# Design review: a nanobody against an Acidiplasma DUF2175 protein

The starting design was a 126-residue nanobody that sat against a DUF2175 domain-containing protein from Acidiplasma, with CDR2 at the target's N-terminus and CDR3 spread across a strand and the neighbouring helices. All structures and binding effects described here were computed, not measured.

Target sequence: MEYNCYLCNKTIKTGEKFTFTKEGSVHLDCFISNKRKSLDEGRLEYLRTLSLILDYELTYLIQLLSLRTDDKESQELVRKRITAIEKESGETTNLIYNL

Starting design: EVQLVESGGGLVQPGGSLRLSCAASGRISSSQPMAWYRQAPGKGRELVAGIIGDGNTKYADSVKGRFTISRDNAKNTLYLQMNSLRPEDTAVYYCVALSLYSAQALDDPDYVYGYWGQGTLVTVSS

Predicted starting complex, target first:
Amino acid sequence: MEYNCYLCNKTIKTGEKFTFTKEGSVHLDCFISNKRKSLDEGRLEYLRTLSLILDYELTYLIQLLSLRTDDKESQELVRKRITAIEKESGETTNLIYNL
Amino acid sequence: EVQLVESGGGLVQPGGSLRLSCAASGRISSSQPMAWYRQAPGKGRELVAGIIGDGNTKYADSVKGRFTISRDNAKNTLYLQMNSLRPEDTAVYYCVALSLYSAQALDDPDYVYGYWGQGTLVTVSS
């Protein structure tokens, strides 16, 4: 199954960075580029900072999803960390969305 | 935190039908991917069907045309309608609520991080 980006209308491929807003799934680059177009010059540094934070959060999330282990305790830790970083990236996404 | 409880399993003759239900407790968004997996005795877990939202679905080739996955977001419930059942469909069927980012890896059950139900047994008599 695949998500589609609501800004470019292309399929989001495995390994691509993406997030979710109330409008659906969206590529990280599409989301940031679109927000930059409508943003006051005085807010551009804040957007840059938030976009870097979100990039790091999604990079970490991708790494967690690719982590392989047969150890049950390790699997549970990875699941908890995925859940936590999904929450963090959602909060960062909402800050960007509401700029 | 999510708990999933499957029901609707049982004994059925070949050619028969069953409808599996999976009741979710806790918060599940309509964007959360959900799936049914099955495990036959002595075999690994395999994807049966997955769903995102109301109509973005995927089926294993072995069940296409016979099984239908659906969800009722108002009731927080996932369904699997199983028609034209065969003895090779005998398995424990598991409901899974997937990580938002795991939908692209459904074919690898070892990387399906999410919440799993306890399973319901379906036996198709030979």

Numbering is sequential along each chain and follows no antibody scheme. Binder I52, K58, A103 and L106 gathered around target M1 and Y3. Binder Y101 lay among target F18, F20, L58, L61 and L65, while binder S99 and L100 hydrogen-bonded to target E86. Binder Y113 rested against target V78, R79 and I82.

## G50->Q

Binder G50, in CDR2, only grazed target M1. As a result of G50->Q, predicted affinity was lost. The variant could not be placed reliably on the target, so contacts offered no explanation, though glutamine may have been too long for the site.

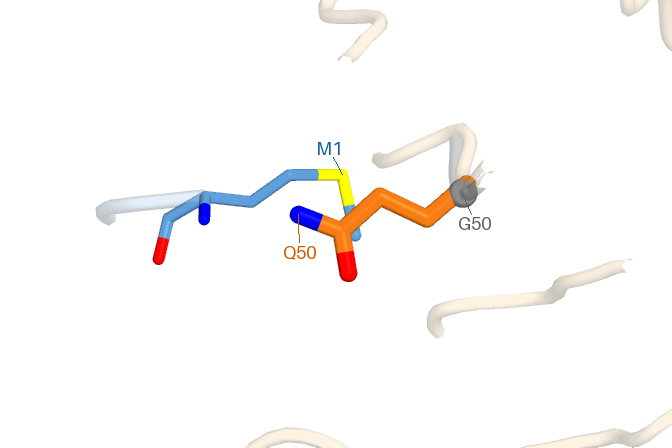
G50->Q beside target M1, with the old side chain gray, the new one orange and target residues blue. The close-ups each come from a single predicted structure, whose polar contacts are dashed; the text goes by what most predictions agree on, which may be fewer bonds.

## Q104->L

Binder Q104, in CDR3, hydrogen-bonded to the backbone of target I12. The Q104->L replacement reduced modelled affinity, and no dependable pose emerged. A leucine side chain cannot form hydrogen bonds, which suggested that the amide was useful here.

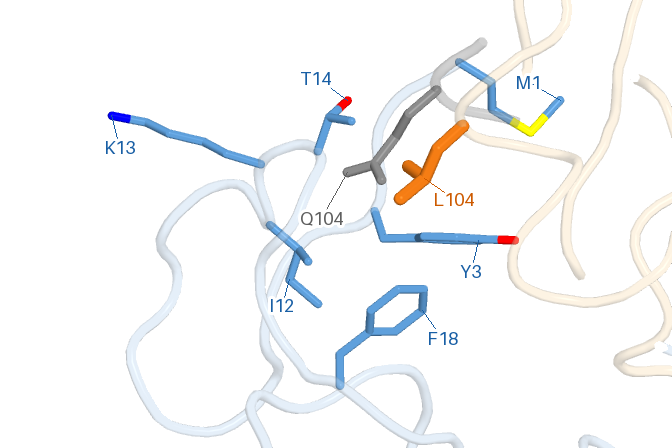
Q104->L with target Y3, I12, T14 and F18.

## L106->I

Binder L106, in CDR3, leaned against target M1. In the modelled complex, L106->I was an affinity-enhancing change, and it was carried forward.

Isoleucine kept the M1 contact. Binder Q104 gained target Y3, and binder Y101 shifted from target F20 and E86 toward I62. Branching closer to the backbone may have reseated the loop while keeping a hydrophobic partner for the methionine.

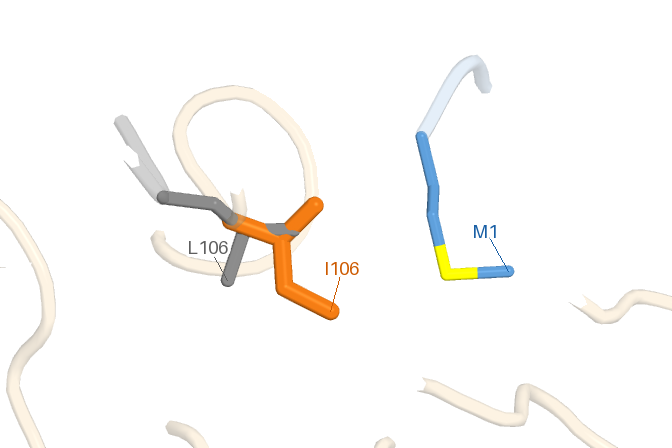
L106->I next to target M1.

## Q104->L + D107->G + V112->Q

Binder Q104 now touched target Y3 and F18 and bonded to the I12 backbone, whereas D107 and V112, also in CDR3, had no lasting contacts. Relative to the best design so far, these replacements weakened the predicted association.

L104 kept the aromatic contacts without the hydrogen bond, G107 stayed free, and Q112 reached target Q75 and R79. The missing bond was a plausible cause, given the earlier result for Q104->L alone.

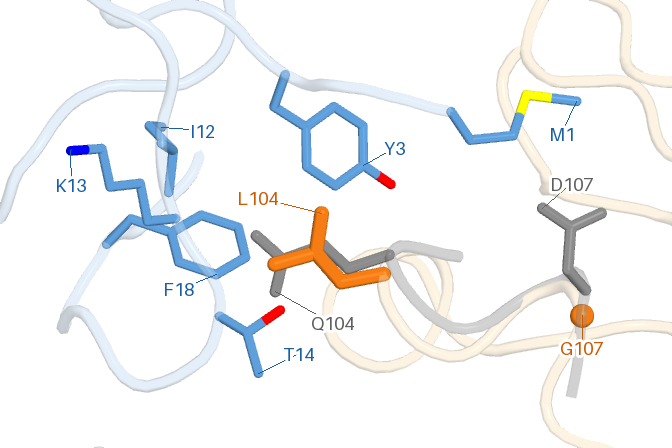
Q104->L and D107->G, with target Y3, I12 and F18.

## Y101->I + I106->Y + Y113->V

Binder Y101 bonded to the backbone of target F18 and nestled among F18, L58, L61, I62 and L65. Binder I106 touched target M1, and binder Y113 touched target L65 and I82. With these replacements, much of the computed affinity was lost.

No reliable pose remained. Removing both tyrosine rings may have left hydrophobic surfaces uncovered, but the added bulk at 106 could also have contributed.

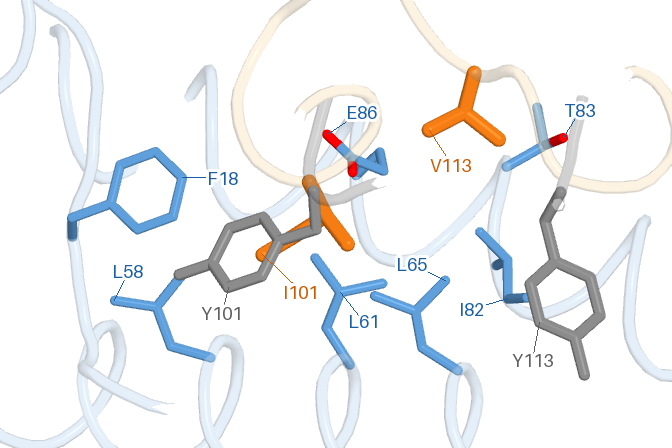
Y101->I and Y113->V, with target F18, L61, L65 and I82.

## Q32->N + D107->G + V112->Q

Neither binder Q32, in CDR1, nor D107 or V112 touched the target consistently. The combined replacement enhanced predicted affinity and became the best design so far.

N32 and G107 made no lasting contacts. Q112 lay against target R68 and Q75, bonded to the T69 backbone, and used its own backbone to bond to R79. Binder R27 gained a hydrogen bond to target T83, while binder Y101 lost its bond to target F18 and its contacts with I62 and L65. Glutamine's polar reach was the most visible explanation, although this variant did not isolate it.

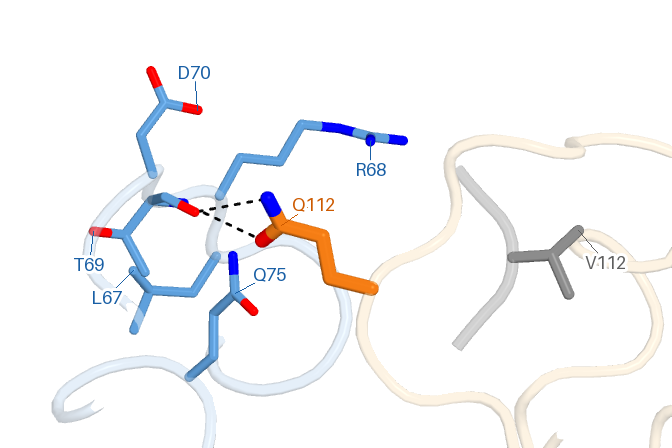
V112->Q with target R68, T69 and Q75.

## G50->S + Y101->H + A103->V

Binder G50 skimmed target M1, and binder A103 touched target Y3. Binder Y101 bonded to target T19 amid F18, F20, L58, L61 and E86. In the modelled complex, the variant was a roughly affinity-neutral change, and it was not kept.

S50 and V103 both contacted M1, and H101 bonded to E86 and the F18 backbone but no longer reached L58. Binder R27 and N56 lost hydrogen bonds, so gains and losses may have cancelled.

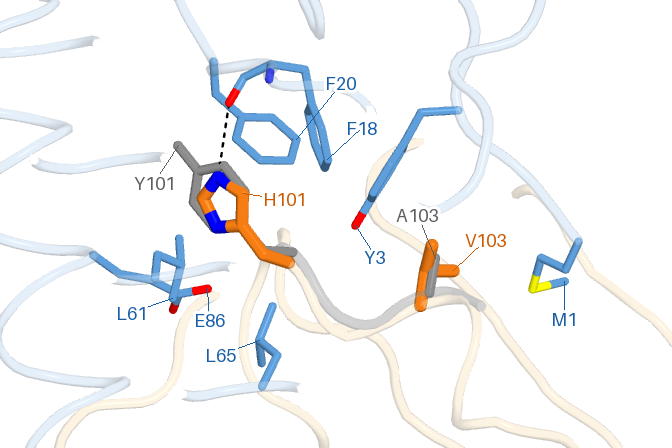
Y101->H and A103->V, with target M1, Y3, F18 and E86.

## Q104->L in the Q112 background

In the best design so far, binder Q104 rested against target T14. Relative to that design, Q104->L greatly weakened the predicted association.

Leucine settled among target Y3, I12, F18 and F20, while binder I106 lost target M1 and binder R27 lost target T83. The hydrophobic side chain may have drawn the loop into a poorer overall fit, despite its attractive local contacts.

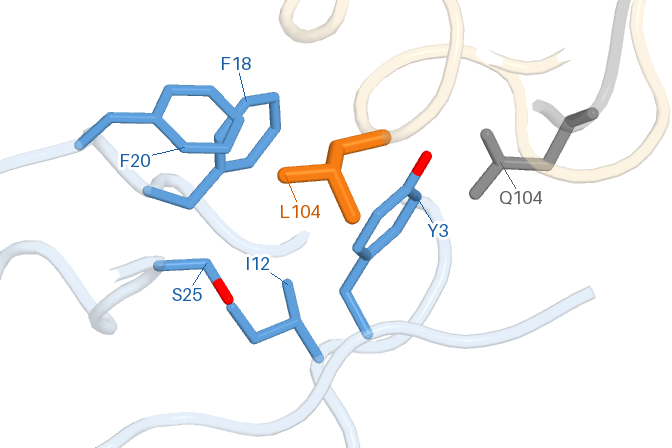
Q104->L with target Y3, I12, F18 and F20.

## P33->S + Y101->W + I106->V

Binder P33, in CDR1, brushed target Y3. Binder Y101 occupied its site between strand and helices, bonded to target T19, and binder I106 met target M1. As a result of these replacements, modelled affinity was lost.

W101 bonded to the backbone of target F18 instead and extended to S89, V106 kept M1, and S33 had no stable partner. Binder R27 and N56 lost their hydrogen bonds. The larger ring may have shifted the binder, but its effect was not isolated.

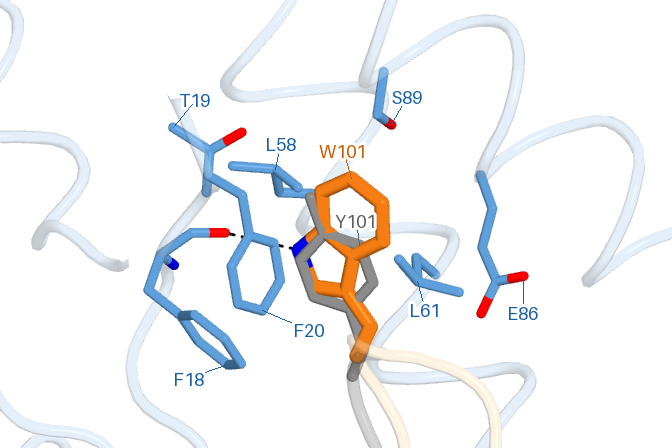
Y101->W among target F18, T19, F20, E86 and S89.

## R27->E + D110->M + Y113->S

Binder R27, in CDR1, bonded to target T83, and binder D110 grazed target R68. Binder Y113 lay against target L67, Q75, V78, R79 and I82, with hydrogen bonds to the L67 backbone and R79. The combined replacement sharply reduced predicted affinity.

The complex had no trustworthy pose. Serine could hardly cover the surface that tyrosine had, although the charge reversal at 27 was another candidate cause.

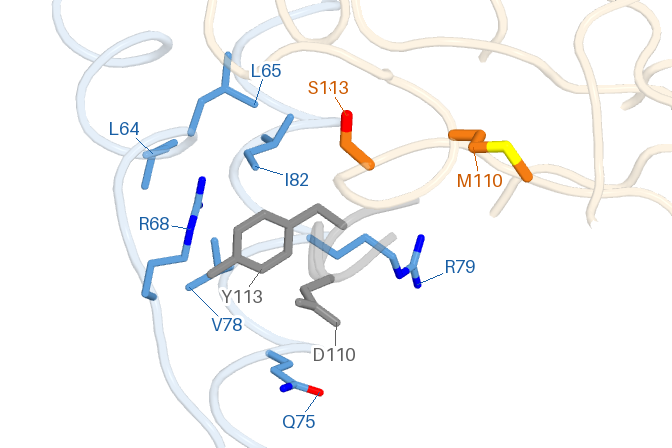
Y113->S and D110->M, with target R68, V78, R79 and I82.

## P33->W

Binder P33 made only marginal contact with target Y3. In the computed complex, P33->W was a strongly affinity-reducing change. No convincing pose was found. Tryptophan may have been too bulky, or proline may have helped to shape CDR1; either way, a faint contact did not imply spare room.

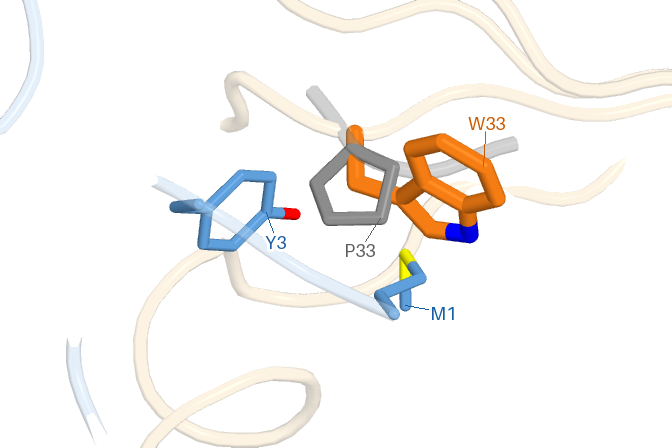
P33->W near target M1 and Y3.

## S102->Q

Binder S102, in CDR3, just reached target L65. Relative to the best design so far, S102->Q weakened the modelled association. Glutamine made fuller contact with L65, but binder R27 lost its bond to target T83, so accommodating the longer side chain may have carried a cost elsewhere in this background.

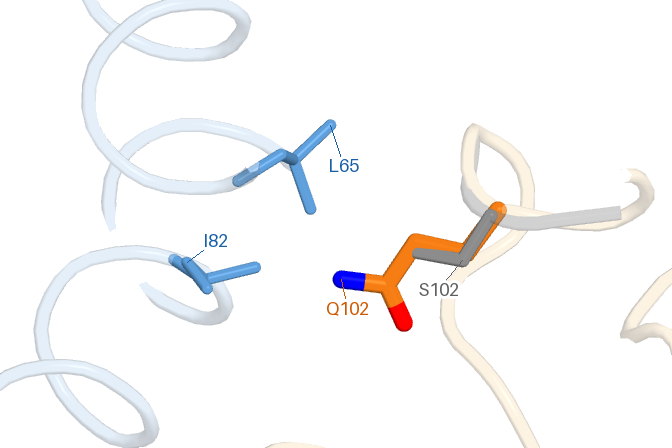
S102->Q with target L65 and I82.

## R27->Q + P33->I + Y113->T

Binder R27 bonded to target T83, binder P33 skirted target Y3, and binder Y113 bridged target L67 and the helix bearing V78 and I82. With these replacements, predicted affinity fell steeply.

The binder could not be positioned with confidence. Loss of the tyrosine ring was again a reasonable suspect, but both CDR1 changes confounded that reading.

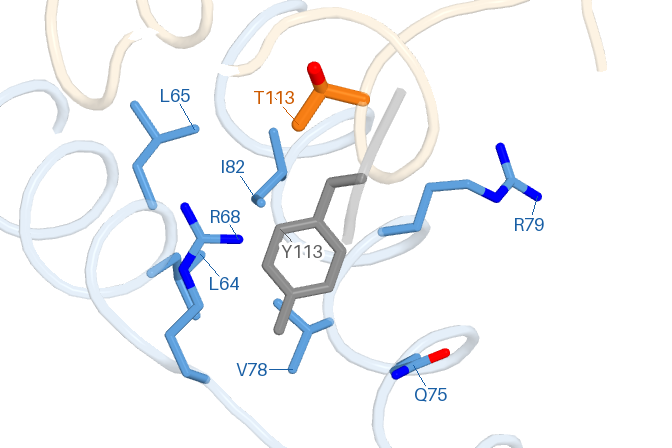
Y113->T with target Q75, V78, R79 and I82.

## Q112->V

Binder Q112 touched target R68 and Q75 and bonded to T69 and R79. The Q112->V replacement, which restored the starting residue, reduced computed affinity.

Valine kept Q75 and the backbone bond to R79 but lost R68 and T69, and binder R27 left target T83. This single change supported a real contribution from glutamine, probably through its amide reaching the target loop.

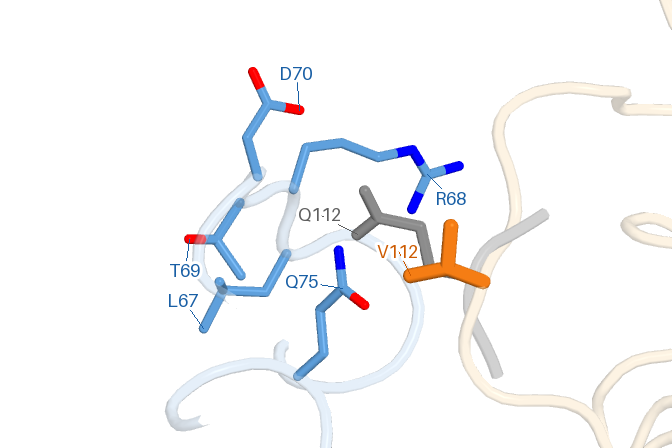
Q112->V with target R68, T69 and Q75.

## S99->P + S102->Q + G114->A

In the binder's CDR3, S99 bonded to target E86, S102 grazed target L65, and the G114 backbone bonded to target R79. In the modelled complex, this variant was an affinity-enhancing change, and all three replacements were carried forward.

P99 gave up the E86 bond and joined Q102 against L65, while A114 kept the R79 bond. Binder G53 and D54 engaged target Y3, and the binder A103 backbone paired with that of target M1, although binder N56 and L100 lost bonds to target E2 and Y3, respectively. Proline and alanine may have stiffened CDR3 in a suitable shape. Since S102->Q alone had been unfavorable, the gain presumably required at least one of them.

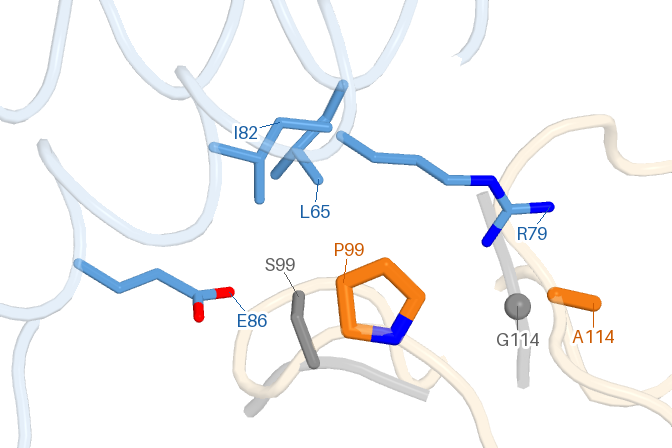
S99->P and G114->A, with target L65, R79 and E86.

## I51->L + Y111->F + Y113->E

Binder I51 scarcely met target M1, while binder Y111 touched target L65 and bonded to its backbone. Binder Y113 still spanned target L67, Q75, V78 and I82. Relative to the best design so far, these replacements greatly weakened the predicted association.

No credible pose resulted. Glutamate would have put a charge against a largely hydrophobic patch, and phenylalanine lacked the hydroxyl for the L65 bond; either could have mattered.

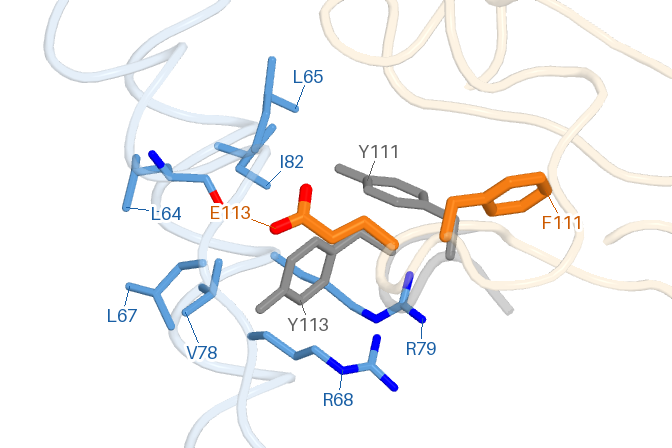
Y113->E and Y111->F, with target L65, L67, V78 and I82.

## T57->L + Y101->M + Q112->S

Binder T57 brushed target M1, binder Y101 filled its site beside target F18, T19 and F20, and binder Q112 engaged target R68, T69 and R79. As a result of these replacements, much of the modelled affinity was lost.

L57 remained peripheral. M101 touched target F18, L61, I62 and L65 without a hydrogen bond, and S112 had no lasting contact. The recently gained contacts of binder G53 and D54 and the A103 backbone bond also disappeared. Disturbing 101 and 112 together probably explained the size of the loss.

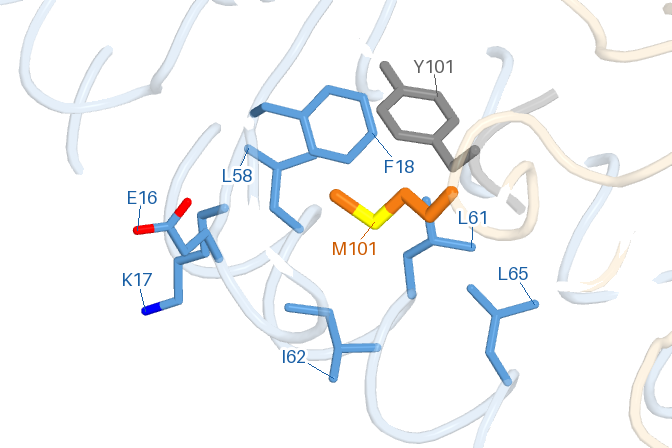
Y101->M among target F18, L61, I62 and L65.

## I52->M

Binder I52, in CDR2, sat against target M1 and Y3. The I52->M replacement reduced predicted affinity. Methionine kept both contacts and added target E2, but binder A103 and Q104 lost their backbone pairing with target M1. The longer side chain may have nudged the target's N-terminus away from CDR3.

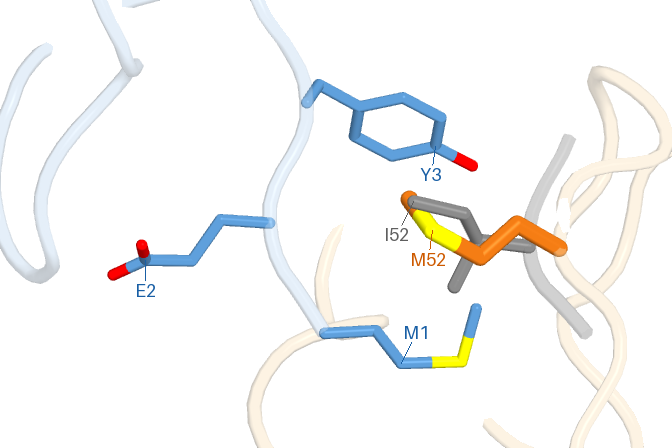
I52->M with target M1, E2 and Y3.

## D54->S + D108->E + Y111->L

Binder D54 touched target Y3, binder D108 had no regular partner, and binder Y111 held target L65 through packing and a hydrogen bond. In the computed complex, the variant was an affinity-reducing change.

S54 hardly reached Y3, and neither E108 nor L111 made stable contact. The losses at 54 and 111 were both plausible causes and could not be separated.

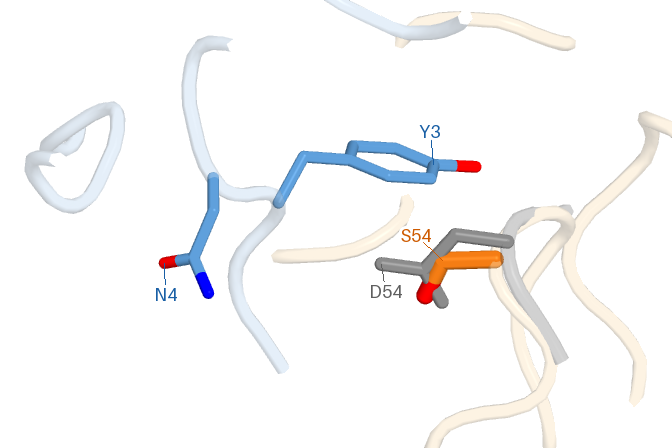
D54->S with target Y3 and N4.

## The final design

The best design overall carried Q32->N + S99->P + S102->Q + L106->I + D107->G + V112->Q + G114->A. Its predicted binding was far better than that of the starting design, and its interface was modelled with confidence.

Final design: EVQLVESGGGLVQPGGSLRLSCAASGRISSSNPMAWYRQAPGKGRELVAGIIGDGNTKYADSVKGRFTISRDNAKNTLYLQMNSLRPEDTAVYYCVALPLYQAQAIGDPDYQYAYWGQGTLVTVSS

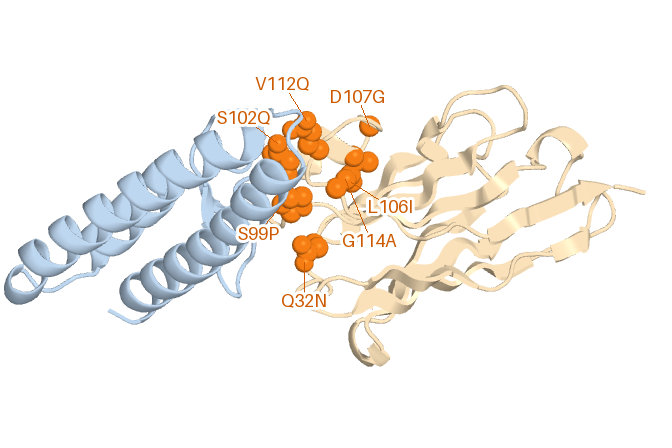
The whole final complex, with the target pale blue, the binder pale orange and side chains that differ from the start as orange spheres.

## What the predictions favored

Along the target's helices and the loop between them, the predictions favored glutamine at binder 112, reaching target R68 and T69, flanked by tyrosines at 111 and 113 that combined packing with bonds to the target backbone. Every variant lacking Y113 fared far worse, though neither tyrosine was replaced alone. Binder P99, Q102 and A114 were favored as a set.

The site around target F18, F20 and L61 appeared to suit an aromatic, hydrogen-bonding residue at binder 101. Tyrosine was retained and histidine appeared in a neutral variant, whereas variants with isoleucine, methionine or tryptophan lost ground, always alongside other replacements.

Near target M1 and Y3, the predictions favored isoleucine at binder 52 and 106 and polar glutamine at 104. They argued against leucine at 104, methionine at 52, and bulky additions such as glutamine at 50 or tryptophan at 33. Extra local packing was often a poor trade when hydrogen bonds elsewhere in the interface were lost with it.